Scientist: The target is a bacterial ferritin Dps family protein.

Target sequence: MKHIDLLQKYLANLSVLNIKLHNIHWNVVGNQFMEVHKFTEEIYDQLFENFDEVAELLKTKKVTPLSTMAEYLEIATIDEIKAKDFLVKESLEIIKMDLESMKELATEIRNTADEEGDFETVAMFEDYVADLSKNIWFVEAMLQ

Starting antibody Fv, each chain numbered sequentially: VH: QITLKESGPTLVKPTQTLTLTCTVSGFDGPILTLHWIRQPPGKALEWLGVIIYNTHVEYNAAFMSRLTITKDNSKNQVVLTMNNMDPVDTATYYCARRHGSIPALIYWGQGTLVTVSS VL: DIQMTQSPSSLSASVGDRVTITCKASQDIKDHLAWYQQKPGKAPKLLIYDADTRYTGVPDRFSGSGYGTDFTFTISSLQPEDIATYFCQQSRQYPWTFGQGTKLEIK

This is the structural model for those sequences.
């Protein structure tokens, strides 16, 4: 089933983005440091819950989730970034780009799951799209 | 120890369909990605496409109308099918893969020369 | 598609010489560049990835540098076994693309 492959990709992206958001959480500098510091924490906590939920969803479908860092890095489409001092604007632009990529993939999963009659996946990913939309709104507002 | 081996015909007539099989052995785990590359004699390498996990395929647009890449998990094989072969398609065909975070082709088959002629 | 252009197309040098090969990308690929060695009748062998990182087991005389569009590959002291064709390859986006190659010969 096509949406199962997309679920594995989403799971891989969640693992990479978790570390990437921690990198920004630790290394952002400048005015609005505290806002970005708190915002990244809120996001990676939400996405860490999603990480477990997506893996368990795969288990309910009798699919073994990819479960190693090497496998995640081979499949993921979210790029890692090296640690450095990130300016606030730079950080927010990186976060926005990655959240938009996750929303696009989450939407594709939702639509593909709907076509295949997997309504449990539809319900989960409609919630994820809503959460991602809210976080993108916040990032865009912070970038003004 | 990971080993890749291309198998299939070495001579194909123009307009015929080429089918090549890459067999992966010595790997503990699923084949996550597998690339096909070709090299015309004396020329540069040309990337043909990649199968990602089970069914997602990215094709080189220059070839995509003629290519199909599929995976048979029961045999640890990835199959390249290329329709309407022409003498300009004469090349050594390789399967290759990356590993983990390294965005480069680490494991290569030995390659198979496919000649397209009457 | 991202075009990769290598210079020179061929090169002749003596054992012990420092050899430099360049590769230009038609657009920004950050550090997403690999270098391969290919000997006649053999598959390519990965030497450098991420522009500057040697793959496991690759001798220290091989090195790479660059970021963005301009990349350099260096053999610090040429050895007889280094006779080969060398290719750059970008992995920033599909299709992955290769340079046309640099044929290295020993005088």
């Amino acid at each position: 089933m096509k949406h199962i492959d997309l679920l594995q990709k989403y799971l891989a992206n969640l693992s990479v983005l978790n570390i990437k958001l921690h990198n920004i959480h630790w290394n952002v500098v400048g005015n609005q440091f505290m806002e970005v510091h708190k915002f990244t924490e809120e996001i990676y906590d939400q996405l860490f819950e999603n990480f477990d939920e997506v893996a368990e969803l795969l288990k309910t479908k009798k699919v073994t989730p990819l479960s190693t860092m090497a496998e995640y890095l081979e499949i993921a489409t979210i790029d890692e970034i090296k640690a450095k001092d990130f300016l606030v604007k730079e950080s927010l632009e990186i976060i926005k780009m990655d959240l938009e990529s996750m929303k696009e993939l989450a939407t594709e999963i939702r639509n593909t799951a709907d076509e295949e009659g997997d309504f449990e996946t539809v319900a989960m990913f409609e919630d994820y799209v809503a959460d991602l939309s809210k976080n993108i709104w916040f990032v865009e507002a912070m970038l003004q | 120890q990971i080993t890749l081996k291309e198998s299939g015909p070495t001579l194909v007539k123009p307009t015929q369909t080429l089918t090549l099989t890459c067999t992966v052995s010595g790997f503990d785990g699923p084949i996550l990605t597998l690339h096909w590359i070709r090299q015309p004699p004396g020329k540069a390498l040309e990337w043909l496409g990649v199968i990602i996990y089970n069914t997602h395929v990215e094709y080189n647009a220059a070839f995509m109308s003629r290519l199909t890449i599929t995976k048979d998990n029961s045999k640890n094989q990835v199959v390249l099918t290329m329709n309407n072969m022409d003498p300009v398609d004469t090349a050594t065909y390789y399967c290759a893969r990356r590993h983990g975070s390294i965005p480069a082709l680490i494991y290569w088959g030995q390659g198979t020369l496919v000649t397209v002629s009457s | 598609d991202i075009q990769m252009t290598q210079s020179p197309s061929s090169l002749s040098a003596s054992v012990g010489d420092r050899v430099t090969i360049t590769c230009k990308a038609s657009q920004d690929i950050k550090d997403h560049l690999a270098w391969y060695q290919q000997k006649p009748g053999k598959a390519p062998k990965l030497l450098i990835y991420d522009a500057d990182t040697r793959y496991t087991g690759v001798p220290d005389r091989f090195s790479g540098s660059g970021y963005g569009t301009d990349f350099t590959f260096t053999i610090s002291s040429l050895q007889p076994e280094d006779i080969a064709t060398y290719f750059c390859q970008q992995s920033r986006q599909y299709p992955w693309t290769f340079g046309q190659g640099t044929k290295l010969e020993i005088k």

All structures and effects here come from comparing computed predictions, with nothing measured.

Heavy H56, in CDR-H2, only grazes target D5. Is the H56L mutant predicted to bind more strongly than the starting sequence?

Colleague: Yes, far more strongly. Leucine nestles against target K2, D5, L6 and K9, and heavy Y53 gains contact with target L66. A nonpolar side chain probably suits the helical surface formed by L6 and the lysines' carbon stems. This mutant becomes the parent sequence.

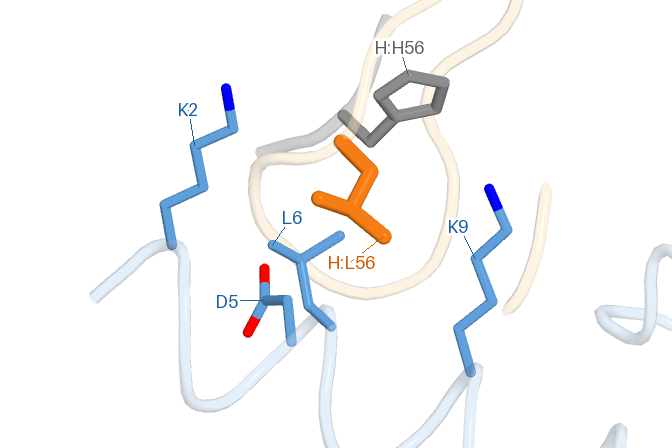
Heavy H56L beside target K2, D5, L6 and K9, with the old side chain gray, the new one orange and target residues blue. The close-ups each come from a single predicted structure, whose polar contacts are dashed; some don't hold up in repeat predictions, and the text doesn't count them.

Scientist: Next door, heavy N54 and T55 hydrogen-bond to target D5 through their backbones, and T55 through its hydroxyl too. Would N54R/T55Y be a predicted gain or loss for binding?

Colleague: A loss. Arginine forms a salt bridge with target D5 and tyrosine rests against it, but the bonds from the N54 backbone and T55 hydroxyl disappear, and heavy Y53 leaves target L66. The original bonding may fit better, though neither substitution can be blamed alone.

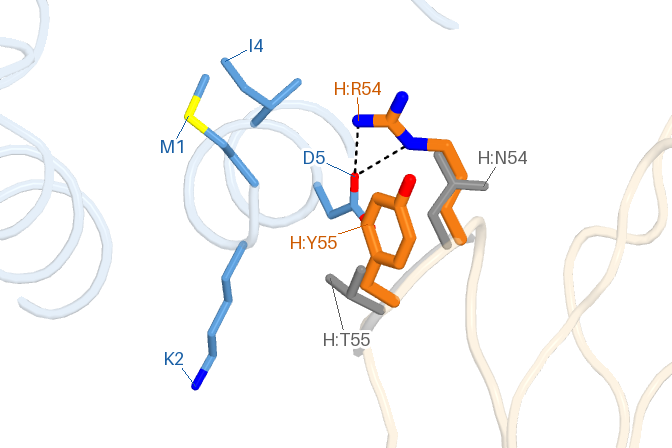
Heavy N54R/T55Y with target M1, K2, I4 and D5.

Scientist: Heavy G100, in CDR-H3, bonds backbone to backbone with target E74. Would you expect G100I to loosen the antibody's hold?

Colleague: Yes, the predicted hold loosens. Isoleucine reaches target A70, but the hydrogen bond is gone. Glycine probably allows a close approach or backbone shape that a bulky residue prevents.

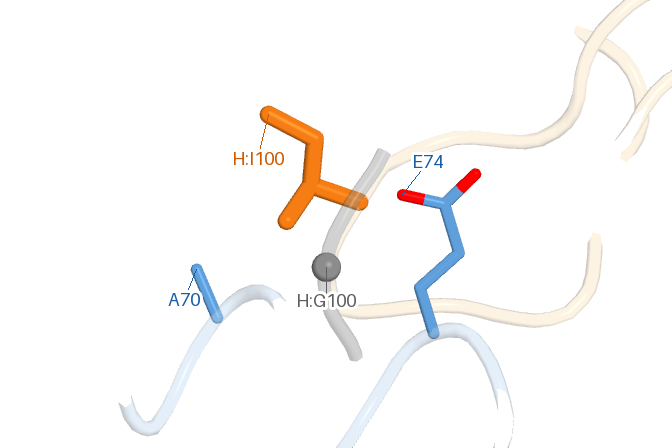
Heavy G100I with target A70 and E74.

Scientist: Heavy S101 lies against target L73. Relative to the parent sequence, is S101A modelled as a tighter or looser binder?

Colleague: Tighter, so it is carried forward. Alanine keeps that contact, and the heavy G100 backbone gains further hydrogen bonding to target E74. A methyl group plausibly suits the neighboring leucine better than a hydroxyl does.

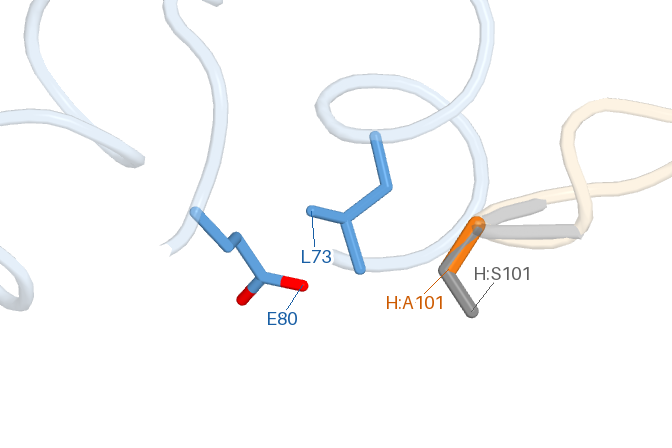
Heavy S101A with target L73 and E80.

Scientist: With heavy G100 now bonded to both the backbone and side chain of target E74, what would you expect G100V to do to binding, if anything?

Colleague: Probably weaken it. Valine touches target A70 but gives up those bonds, while heavy A101 loses target L73 and heavy L32 loses target L66. Like isoleucine, it seems to displace the loop.

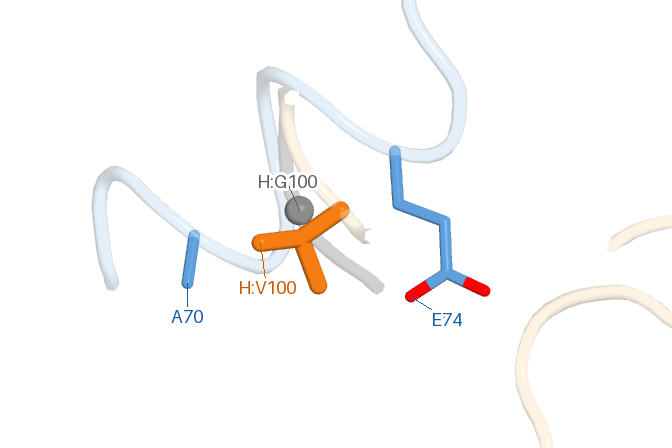
Heavy G100V with target A70 and E74.

Scientist: Light R92, in CDR-L3, forms a salt bridge with target D79. Is R92Y predicted to bind more strongly than the parent sequence?

Colleague: No, about equally. Tyrosine finds no lasting contact, which suggests that this salt bridge contributes little. The parent sequence keeps arginine.

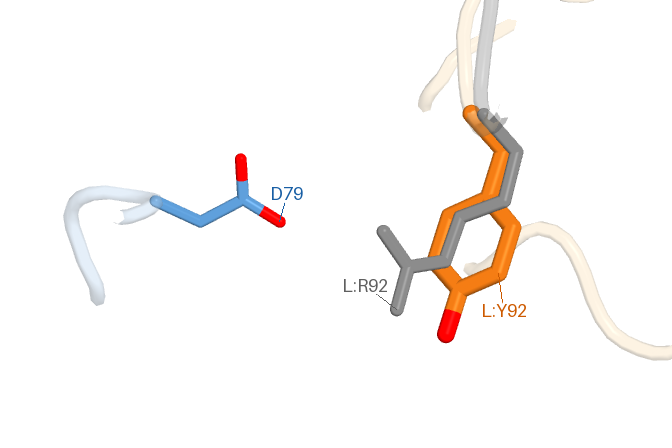
Light R92Y with target D79.

Scientist: Heavy P103, in CDR-H3, has no stable target contact, and light H32, in CDR-L1, just brushes target D79. Would heavy P103K/light H32N be a gain or a loss?

Colleague: A predicted gain, and both substitutions join the parent sequence. Lysine forms a salt bridge with target D79, asparagine has no regular partner, and heavy R98 now hydrogen-bonds to the backbone of target L73 and E74. Charge pairing and a better-seated loop may both help, but the substitutions' shares cannot be separated.

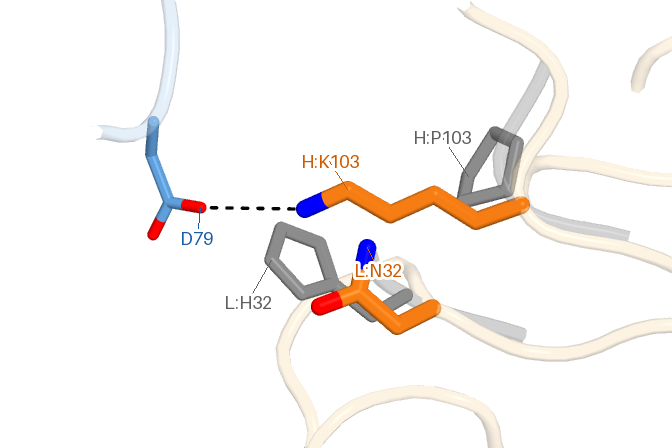
Heavy P103K/light H32N with target D79.

Scientist: Heavy Y53, in CDR-H2, leans on target D5, Q8 and L66 and hydrogen-bonds to Q8. Would you expect Y53H to loosen the hold?

Colleague: Yes, it is predicted to loosen. Histidine still touches target D5 and Q8, with a hydrogen bond now to D5, but loses L66. Heavy T55 fits less closely against D5, and heavy R97 loses its salt bridge to target E74. The smaller, more polar ring may offer too little hydrophobic surface.

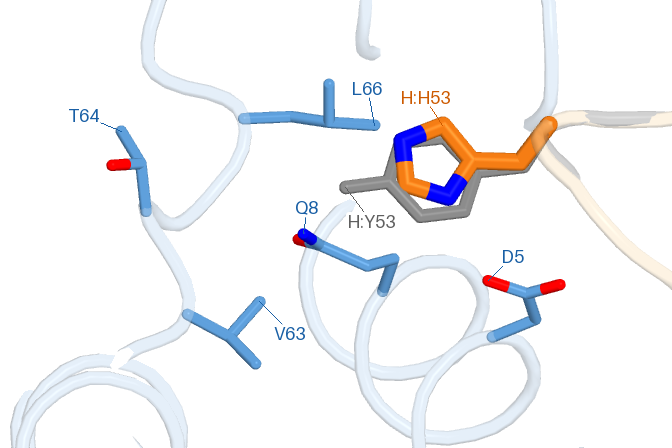
Heavy Y53H with target D5, Q8, V63, T64 and L66.

Scientist: Heavy L56 sits against target K2, D5 and L6. Is L56R a tighter or looser binder than the parent sequence?

Colleague: Far looser, by prediction. Arginine bonds to target D5 through its backbone, but leucine's packing is lost, as is that of heavy T55 against D5. Its positive charge also lands near target K9, so repulsion probably adds to the cost.

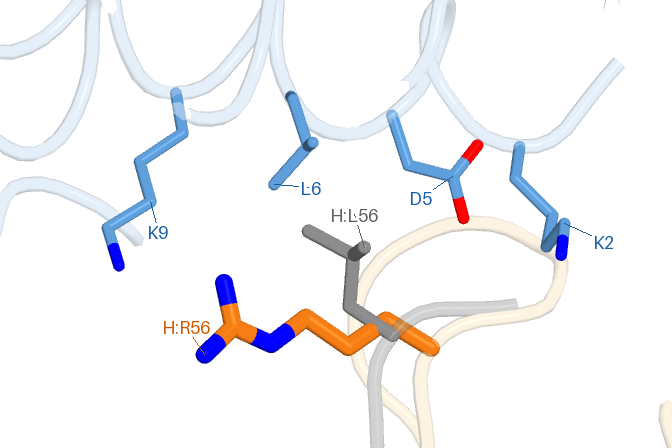
Heavy L56R with target K2, D5, L6 and K9.

Scientist: Heavy T33, in CDR-H1, touches target E74 and hydrogen-bonds to it through backbone and side chain. What should T33I do to binding?

Colleague: I would expect it to weaken it. Isoleucine contacts target E74 and I75 without those bonds. Heavy L32 and Y53 also lose target L66, and heavy I52 loses target I75. Threonine's hydroxyl probably serves the carboxylate in a way extra hydrocarbon cannot.

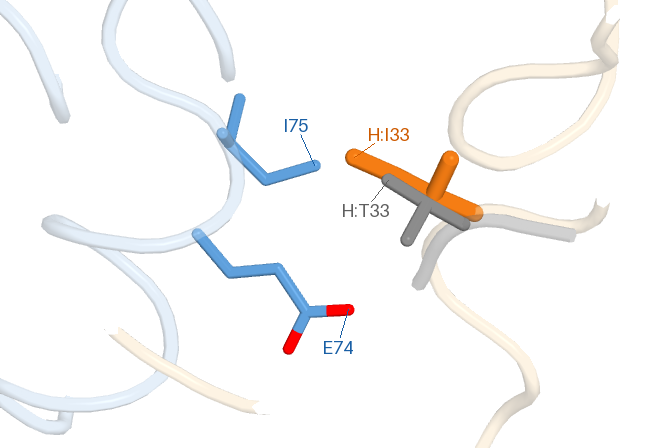
Heavy T33I with target E74 and I75.

Scientist: Heavy T55 rests on target D5 and hydrogen-bonds to it. Is T55Q a stronger binder than the parent sequence?

Colleague: No, the predictions are about equivalent, so threonine stays. Glutamine keeps the backbone bond to target D5, touches K2 and bonds to the M1 backbone. That may offset losing the hydroxyl bond and the contact between heavy Y53 and target L66.

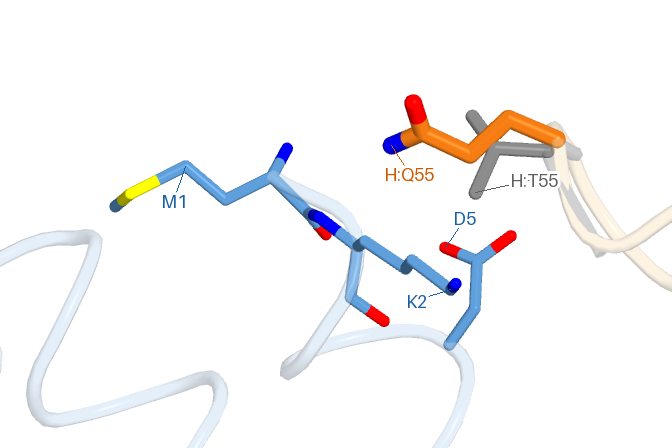
Heavy T55Q with target M1, K2 and D5.

Scientist: Heavy Y53 still contacts target D5, Q8 and L66, with its hydrogen bond to Q8. Would Y53L be a gain or a loss?

Colleague: A computed gain, and it enters the parent sequence. Leucine fits against target D5, Q8 and I75, although packing fades between heavy L32 and target L66, heavy I52 and target I75, and heavy T55 and target D5. Taken with histidine's result, this suggests that nonpolar fit matters more here than a ring or hydrogen bond.

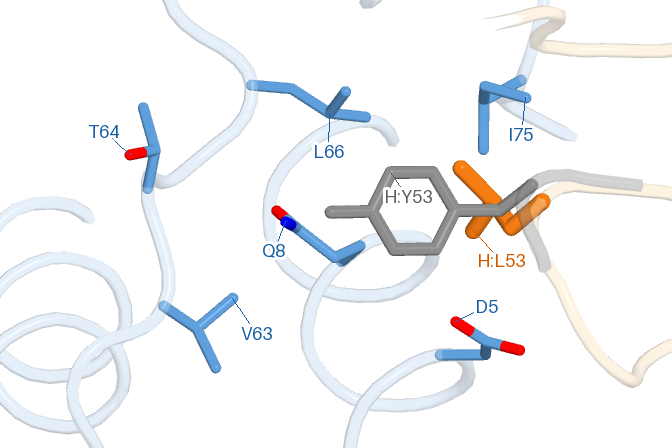
Heavy Y53L with target D5, Q8, V63, T64, L66 and I75.

Scientist: Heavy L32, in CDR-H1, lies across target E71, E74 and I75, while heavy A101 meets target L73. Would you expect L32F/A101Y to loosen the hold?

Colleague: Yes, the modelled hold loosens. Phenylalanine touches target L66 and E71 but leaves E74 and I75, and tyrosine merely retains L73. Either ring, or both, may be too bulky.

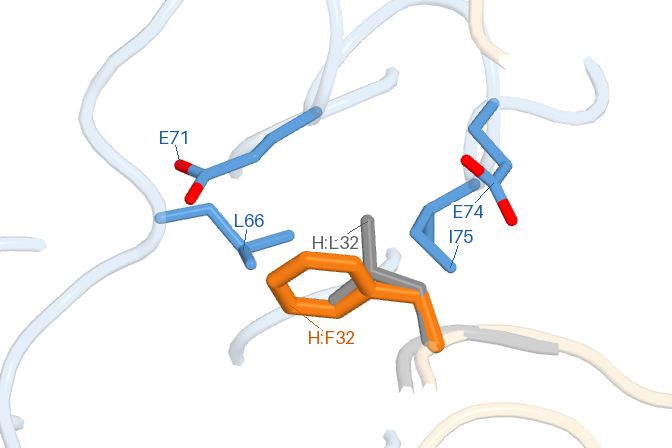
Heavy L32F with target L66, E71, E74 and I75.

Scientist: Heavy T33 and G100 both hydrogen-bond to target E74. Against the parent sequence, is T33Y/G100M tighter or looser?

Colleague: Much looser in the prediction. Tyrosine contacts target E74 and I75 and bonds to the E74 backbone, while methionine meets A70 without glycine's bonds. Heavy R98 also lets go of target E74, and heavy L53 of target Q8. Together the substitutions appear to disrupt the network around that glutamate.

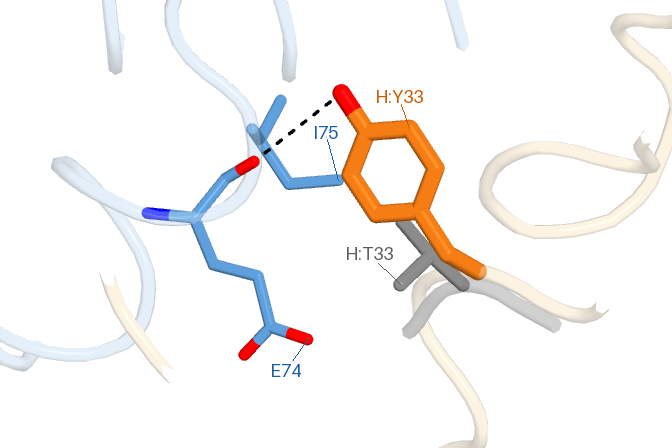
Heavy T33Y with target E74 and I75.

Scientist: Light T53, in CDR-L2, makes no consistent contact with the target. What would you expect T53D to do to binding?

Colleague: Probably nothing, as the prediction hardly moves. Aspartate does not engage the target either, and it is not kept.

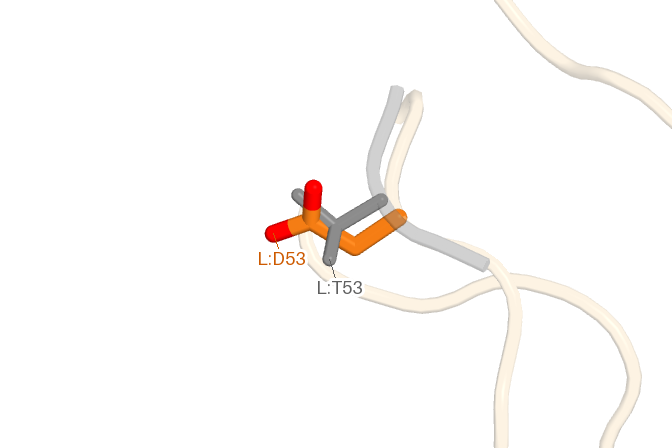
Light T53D, with no target residue near enough to draw.

Scientist: Heavy R97, in CDR-H3, forms a salt bridge with target E74, while light D31, in CDR-L1, has no lasting target contact. Is heavy R97K/light D31Y a stronger binder than the parent sequence?

Colleague: No, predicted binding is about the same, so neither is adopted. Lysine preserves the salt bridge, and tyrosine only skims target E80. Either positive side chain seems able to serve there.

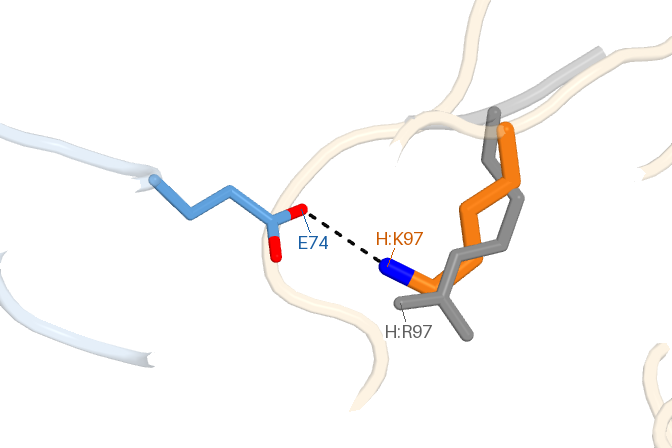
Heavy R97K with target E74.

Scientist: Which sequence ranks best overall?

Colleague: The one carrying heavy Y53L/H56L/S101A/P103K and light H32N. It is predicted to bind far better than the start, and its interface is modelled with confidence.

Final sequence: VH: QITLKESGPTLVKPTQTLTLTCTVSGFDGPILTLHWIRQPPGKALEWLGVIILNTLVEYNAAFMSRLTITKDNSKNQVVLTMNNMDPVDTATYYCARRHGAIKALIYWGQGTLVTVSS VL: DIQMTQSPSSLSASVGDRVTITCKASQDIKDNLAWYQQKPGKAPKLLIYDADTRYTGVPDRFSGSGYGTDFTFTISSLQPEDIATYFCQQSRQYPWTFGQGTKLEIK

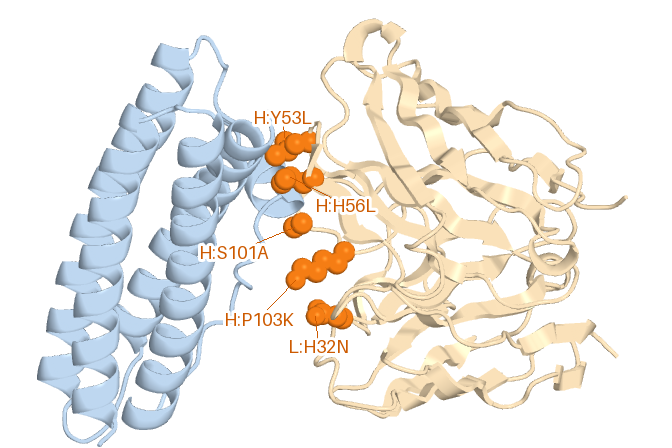
The whole final complex, with the target pale blue, the binder pale orange and side chains that differ from the start as orange spheres.

Scientist: What does this target want from a binder?

Colleague: The predictions favor leucines against the target's first helix: above all at heavy 56, against target K2, D5 and L6, and also at heavy 53, spanning target D5, Q8 and I75. Between them, heavy N54 and T55 supply hydrogen bonds to D5, with glutamine tolerated at 55.

Around target E74, they favor threonine's hydroxyl at heavy 33, glycine at heavy 100 and a positive charge at heavy 97, supported by heavy L32 and R98. A small nonpolar residue suits heavy 101 beside target L73. Lysine at heavy 103, facing target D79, is favored together with light N32, whereas the light R92 salt bridge appears dispensable.

They disfavor arginine at heavy 56, histidine at heavy 53, isoleucine at heavy 33 and bulk at heavy 100, as well as the enlarged heavy pairs N54R/T55Y and L32F/A101Y. A new contact is unlikely to help if it costs the hydrogen bonds around target E74.